# Shaping a minibinder against a DUF4489 protein

The target was a DUF4489 domain-containing protein from Clostridiaceae, possibly a single domain of it.

Target sequence: MSDINLNNDYRHNCKINEPNLVILKCGEAGQIILPDTTPGGTTATIATVTIDTSKFCNPCTKLEFTSNIIATPTSPTAPVVGTLNFQVFRFCNDQQPIPIGGQFSLAVAQATAVPASTIFTFFVCDCNQCLNGCCTYAITVTAAGTIITGNIGVFAARLAAITVDNPE

Starting design: NQAAMFLNIEGATIERLKALARAIRLAIRELAKQGDSPQNRAKRQLYREALEVIREKIEELKEEEEEQ

Backbone model:
């Protein structure tokens, strides 16, 4: 009769060599081009990733977002100015979307006459009790105001998730 | 909520820097119309800081022209 169970004995936590459940998922790359005169409030989902958490007891997910932001002048004399807001949402099963980790913003201001690029990246953590479901994380980009005199493109936009089971 | 700035002004002419400053002021006004949330204030503050950097760059370039 095995009456010792690692799940039922606090003294055995440091002696557990069993691997914790870990899932790594990488979403497909997305993109959007926001031309000048794009109205403020314009919003698009640019990347998603889906994790099945049904086998986790206490999932904790790190979501990483990366993208290449390219500001492209469309006039020989006019600059490129615009502000982009990024928000991660979680959708589990039939639940309503829940914002995760707050809003991340990039203010773009470019005076040069040629395209310029930067890498824009951030991460958020979602450690909660969504235990029995297929969860999709999505990131939206919103033009916070009108894009002035040029295009702002978000390229190679990817959302990746690594989920671990945090017992106790 | 976090905000960052992508400011690209190296190699720009004084004329393009002045045009950028005007466009930034328009962006600040547009943001102000959306309300006075902490997120909105942070974005406007980033733009105001950029205006100071642009002003300094214009002064630097004017001094270089005067030395000719």
């Amino acid at each position: 009769m095995s009456d010792i169970n690692l799940n039922n004995d606090y003294r055995h936590n440091c002696k557990i060599n069993e691997p914790n459940l870990v899932i790594l998922k990488c979403g497909e790359a997305g993109q959007i081009i926001l031309p000048d005169t794009t109205p403020g409030g314009t919003t698009a989902t640019i990347a998603t990733v889906t994790i099945d958490t049904s086998k986790f007891c206490n999932p904790c997910t790190k979501l990483e977002f990366t993208s290449n932001i390219i500001a492209t002048p469309t006039s020989p004399t006019a600059p490129v100015v615009g502000t982009l807001n990024f928000q991660v949402f979680r959708f589990c099963n039939d639940q309503q979307p829940i914002p995760i980790g707050g809003q991340f913003s990039l203010a773009v201001a470019q005076a040069t006459a040629v395209p310029a690029s930067t890498i824009f990246t951030f991460f958020v953590c979602d450690c909660n009790q969504c235990l029995n479901g297929c969860c999709t994380y999505a990131i939206t980009v919103t033009a916070a105001g009108t894009i002035i005199t040029g295009n702002i493109g978000v390229f190679a936009a990817r959302l990746a998730a690594i989920t671990v089971d945090n017992p106790e | 909520n976090q905000a960052a700035m992508f400011l690209n002004i190296e190699g720009a002419t004084i004329e393009r820097l002045k045009a950028l400053a005007r466009a930034i002021r328009l962006a600040i006004r547009e943001l102000a119309k959306q309300g006075d949330s902490p997120q909105n204030r942070a974005k406007r503050q980033l733009y105001r800081e950029a205006l100071e950097v642009i002003r300094e760059k214009i002064e630097e370039l004017k001094e270089e022209e005067e030395e000719q």

All structures and outcomes here are model predictions, and none was checked by experiment.

The 68-residue binder began with a strand paired, backbone to backbone, with target residues Q103 to A111. Its first helix lay across the target's P79 and V81, reaching the loop around T146. From its second helix, K43 and Y47 met the target near T83. Below, residues numbered up to 68 are the binder's, and higher numbers are the target's.

## 1. Positions 6, 43 and 47

With F to M at position 6, K to R at 43 and Y to Q at 47, predicted binding deteriorated sharply. M6 kept the phenylalanine's strand contacts, but R43 lost the hydrogen bond to target N85. Q47 gave up the tyrosine's bonds to G82 and T83 and its contact with V81, so the damage plausibly lay in the second helix.

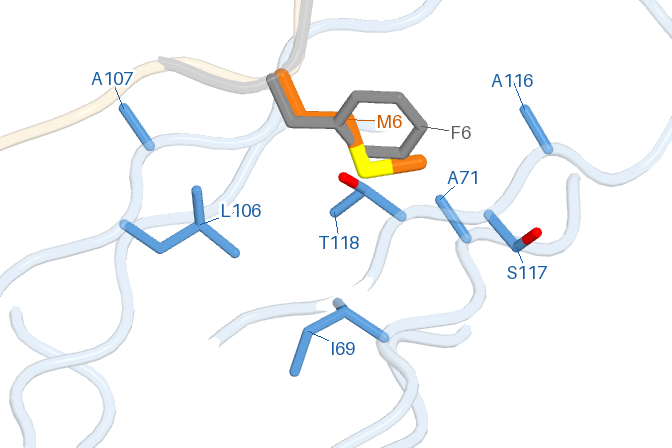
F to M at position 6 near target A116, S117 and T118, with the old side chain gray, the new one orange and target residues blue. The close-ups each come from a single predicted structure, whose polar contacts are dashed; a bond that most other predictions lack is treated as absent in the text.

## 2. Positions 8 and 10

After N to D at position 8 and E to D at 10, engagement was predicted to fade. D8 kept the strand pairing and added a hydrogen bond to target T112, which loop residue 10 still only grazed. The contacts did not explain the decline, though the added negative charge may have been costly to shield from water.

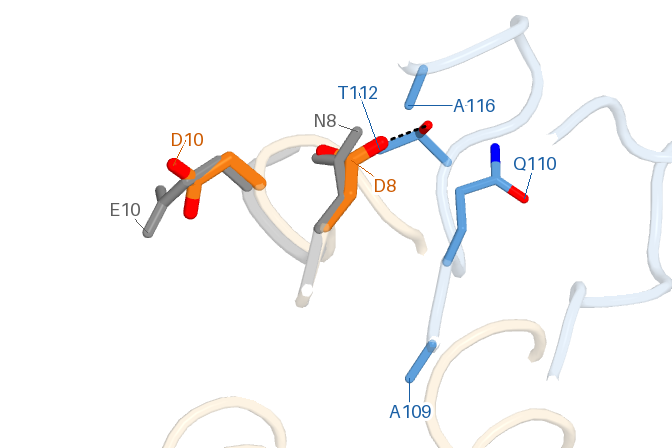
N to D at position 8 and E to D at 10, beside target Q110, T112 and A116.

## 3. Positions 6 and 43

When the binder took on F to A at position 6 and K to T at 43, its modelled engagement was enhanced, making this the best design so far. A6 retained the backbone bonds to target A107 and A109 and still touched T118, but left V108, A116 and S117. T43 lost the bond to N85. Smaller side chains perhaps let the binder settle more easily, but neither was tested alone.

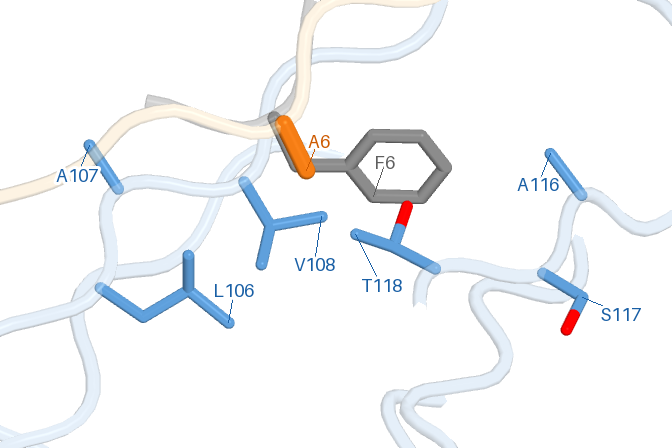
F to A at position 6, beside target V108, A116 and T118.

## 4. Positions 3, 4 and 8

Replacing A to L at position 3, A to V at 4 and N to P at 8 seemed to diminish predicted affinity. L3 gained contact with target S105, and V4 with L106. Proline has no backbone NH to donate, and P8 lost the bond to A109, although the cost could not be separated from that of the other strand replacements.

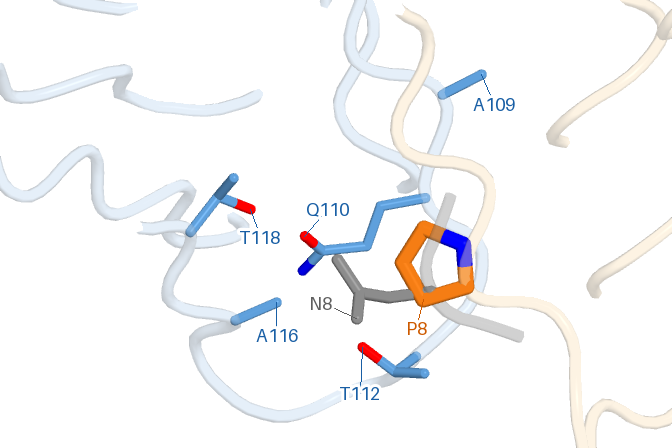
N to P at position 8, beside target A109, Q110 and T112.

## 5. Positions 12, 19 and 30

For the mutant with A to M at position 12, A to F at 19 and E to K at 30, computed binding deteriorated. M12 newly reached target T112, and F19 reached T77. K30 reversed a charge and lost the glutamate's hydrogen bonds to T146. Evidently the added bulk brought no net benefit.

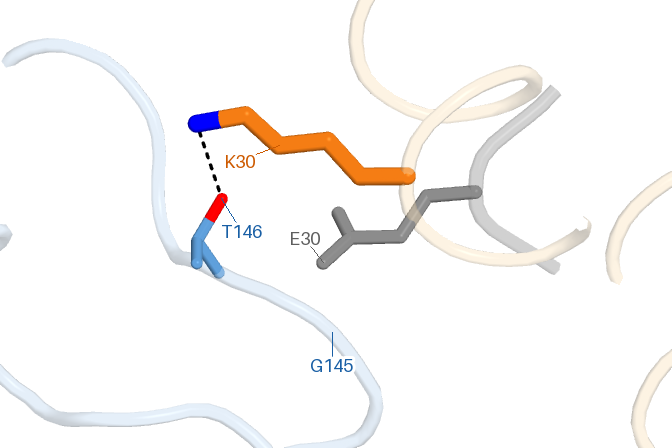
E to K at position 30, beside target G145 and T146.

## 6. Positions 9, 26 and 47

With I to K at position 9, L to M at 26 and Y to K at 47, predicted engagement faded drastically. The mutant could not be placed reliably, leaving only the old contacts to reason from. I9 had hardly met the target, and L26 had touched I148. Y47 had combined nonpolar contact with hydrogen bonds, making its exchange for a flexible, charged chain the likeliest culprit.

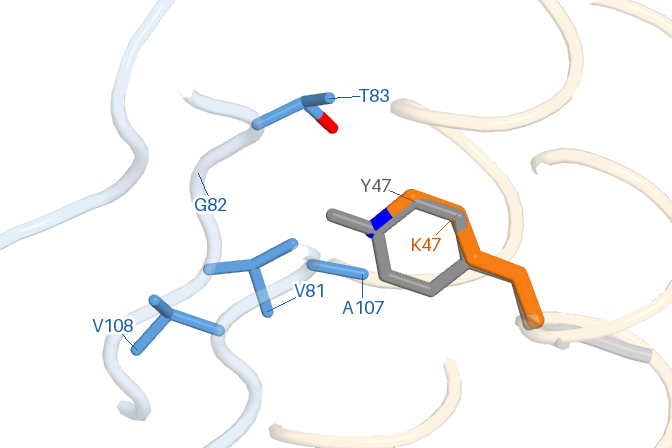
Y to K at position 47, laid onto the earlier design's pose, near target V81, G82 and T83.

## 7. Positions 4 and 16

When the binder took on A to M at position 4 and R to W at 16, its expected engagement was preserved. M4 kept the strand pairing and reached target F120. W16 spread over both neighboring loops, bonding to the backbone of T77 and A78 instead of P76 and A111. This site apparently did not require a positive charge.

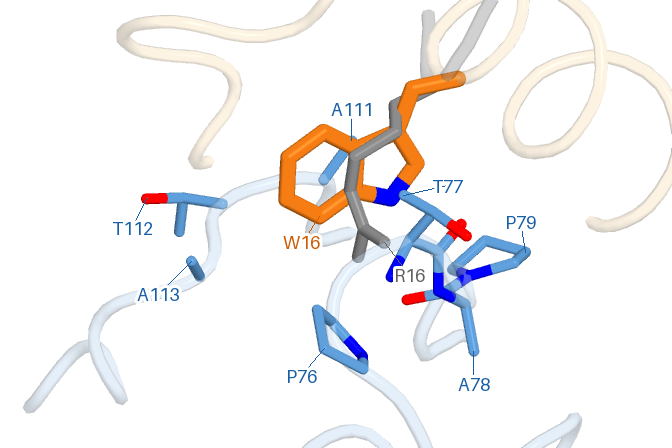
R to W at position 16, among target P76, T77, A78 and A111.

## 8. Positions 30 and 39

Together, E to M at position 30 and Q to I at 39 seemed to leave predicted affinity intact. M30 traded hydrogen bonds to target T146 for contact with I148. I39 stayed against Q103 and S105 but lost its bond to S105, which T43 picked up. Nonpolar contact may have compensated for the missing bonds.

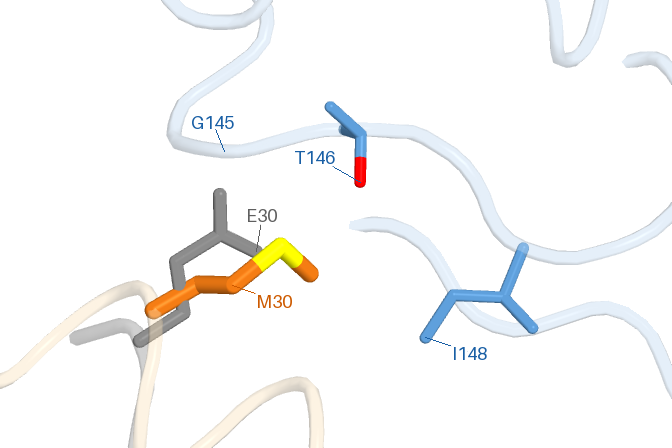
E to M at position 30, beside target T146 and I148.

## 9. Positions 4, 5 and 39

With A to M at position 4, M to Q at 5 and Q to E at 39, modelled binding deteriorated. M4 again reached target F120. The polar Q5 scarcely met A107, which methionine had covered, and E39 lost its hold on S105. Since M4 had been tolerated in mutant 7, these losses were the stronger suspects.

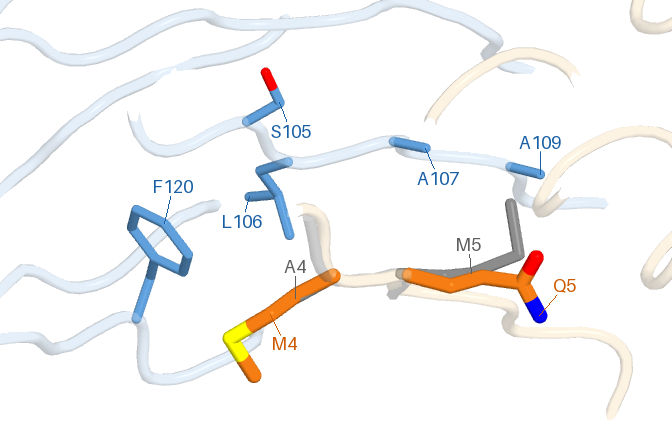
A to M at position 4 and M to Q at 5, near target A107 and F120.

## 10. Positions 1, 27 and 39

After N to A at position 1, A to E at 27 and Q to N at 39, engagement was predicted to intensify, and this became the best design so far. In the first helix, E27 reached across a space alanine had left, touching target V81 and hydrogen bonding to T83 and the T146 backbone. N39 kept the S105 bond and added one to the Q103 backbone. A1 let go of Q103, while Q2 gained bonds there and at G101. The rearranged polar network plausibly helped, with no single replacement isolated.

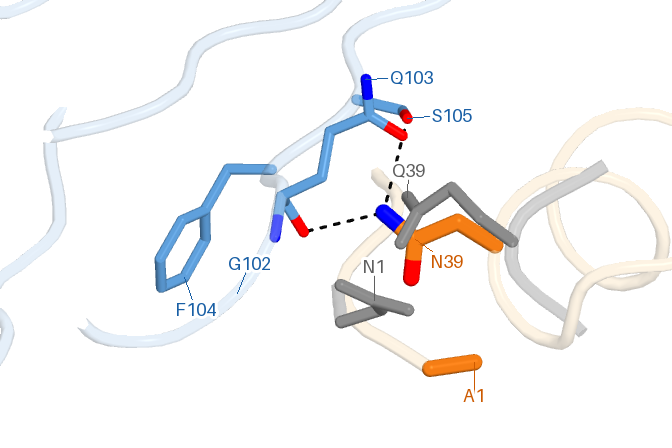
Q to N at position 39 and N to A at 1, near target Q103 and S105.

## 11. Positions 17 and 24

When the binder took on L to K at position 17 and I to L at 24, its computed engagement was preserved. K17 drew back from target A111, while L24 settled against V81 and A109, suitable partners for leucine. These changes in the first helix may have offset each other.

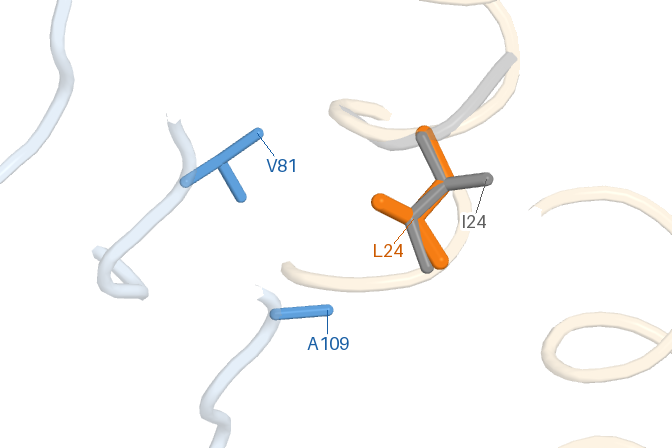
I to L at position 24, beside target V81 and A109.

## 12. Positions 16, 20 and 27

Combining R to L at position 16, L to E at 20 and E to K at 27 seemed to diminish predicted affinity severely. No dependable bound arrangement emerged. R16 and E27 had supplied hydrogen bonds, while L20 had nestled among target P79, A109, Q110 and A111. Burying a carboxylate on that largely nonpolar patch would probably be expensive.

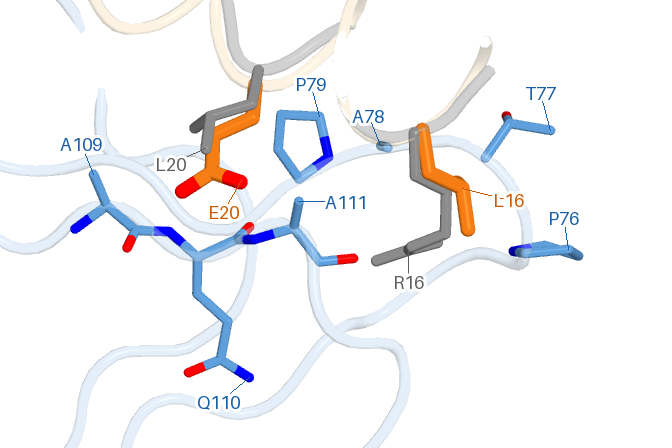
R to L at position 16 and L to E at 20, laid onto the earlier design's pose, near target P79, A109 and A111.

## 13. Positions 16 and 43

For R to Y at position 16 with T to Y at 43, predicted binding deteriorated. Y16 covered more of the target's loops but lost arginine's bonds to S75, P76 and A111. Y43 gained bonds to N85 and S105. Elsewhere, Q2 lost bonds to G101 and Q103, and N8 one to T112, suggesting that the rings disturbed the strand's seating.

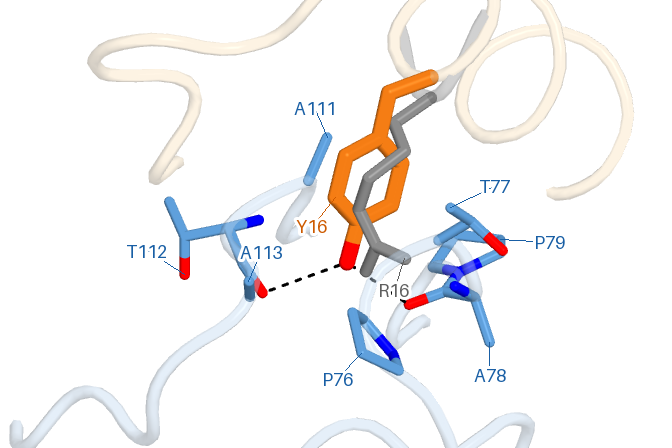
R to Y at position 16, among target P76, A78, P79 and T112.

## 14. Positions 20, 30 and 47

With L to R at position 20, E to K at 30 and Y to R at 47, expected engagement faded drastically. The binder's position became uncertain. Positive charges had replaced the leucine over target P79 and A109, the glutamate by T146 and the tyrosine by T83. As in mutants 6 and 12, charge at position 47 or 20 probably suited this surface poorly.

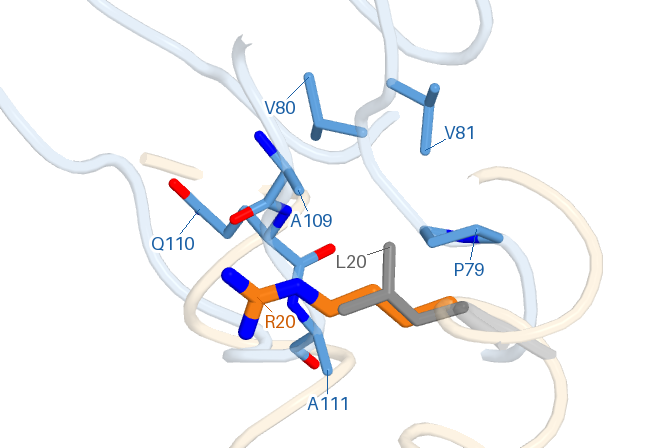
L to R at position 20, laid onto the earlier design's pose, near target P79, A109 and A111.

## 15. Positions 2, 8 and 66

When the binder took on Q to H at position 2, N to P at 8 and E to A at 66, its predicted engagement was preserved. H2 lost bonds to target G101 and Q103, and position 66 remained outside the interface. P8 again lost the A109 bond but stayed paired with A111 and T112. Proline could therefore be tolerated here, which cast doubt on its role in mutant 4.

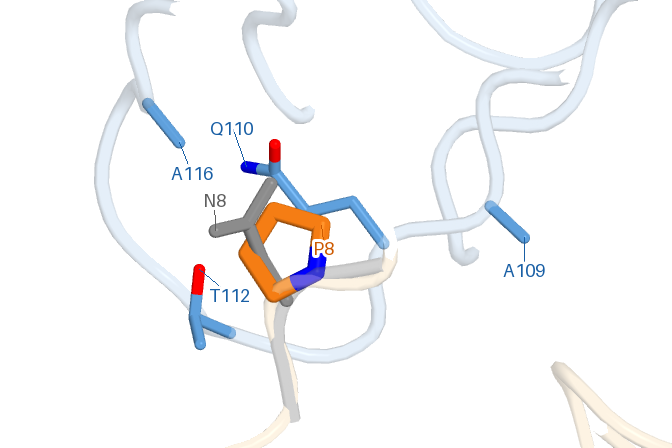
N to P at position 8, beside target A109, Q110, T112 and A116.

## 16. Positions 31 and 47

Together, L to Y at position 31 and Y to W at 47 seemed to diminish modelled affinity. Y31 added hydrogen bonds to target N85 and S105. W47 covered more surface and kept the T83 bond, but lost the one to G82. N8 and E10 also lost bonds to T112, so the larger rings may have shifted the binder.

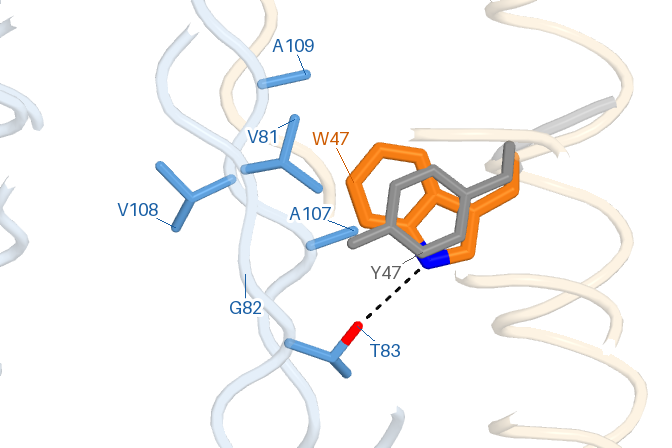
Y to W at position 47, near target V81, G82, T83 and A107.

## 17. Positions 16 and 27

With R to A at position 16 and E to K at 27, computed binding persisted about unchanged. A16 surrendered all of arginine's hydrogen bonds. K27 lost the bond to target T83 but still reached V81 and the T146 backbone. Neither original charge appeared essential, strengthening the case against E20 in mutant 12.

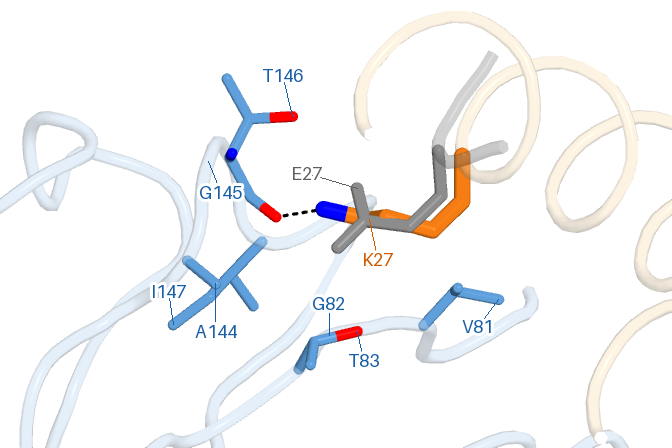
E to K at position 27, near target V81, T83 and T146.

## The resulting design

The overall best was mutant 10, which carried A1, E27 and N39 along with A6 and T43 from mutant 3. It was predicted to bind far better than the starting design, with a confidently modelled interface.

Final sequence: AQAAMALNIEGATIERLKALARAIRLEIRELAKQGDSPNNRATRQLYREALEVIREKIEELKEEEEEQ

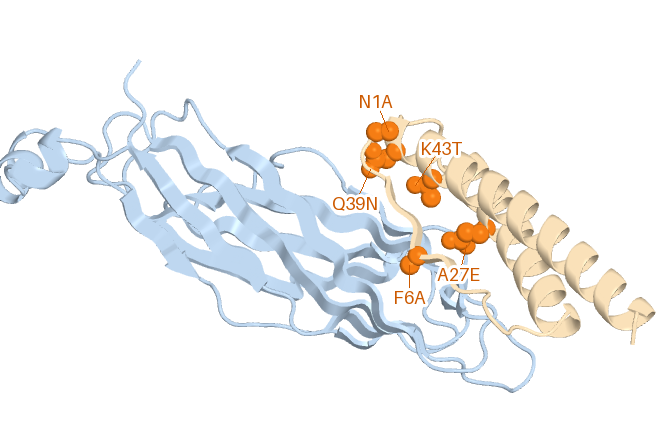
The whole final complex, with the target pale blue, the binder pale orange and side chains that differ from the start as orange spheres.

## What this target wants

The predictions favored a binder strand, through positions 2 to 8, paired with the target's edge from S105 to T112. Alanine sufficed at position 6, and nonpolar M5 appeared to suit target A107.

On the helices, they favored leucine at 20, over target P79 and A109, and tyrosine at 47, bonding to G82 and T83. Every mutant that altered either fared worse, though always alongside other replacements. The preferred combinations also included a small threonine at 43, asparagine at 39 near S105, and a long polar side chain at 27 reaching T146. Position 16 accepted arginine, tryptophan or alanine, and position 30 glutamate or methionine.

The predictions argued against charge at 20 or 47 and, more tentatively, against lysine at 30 and large rings at 31 and 43. Extra contacts alone were a poor guide to predicted binding.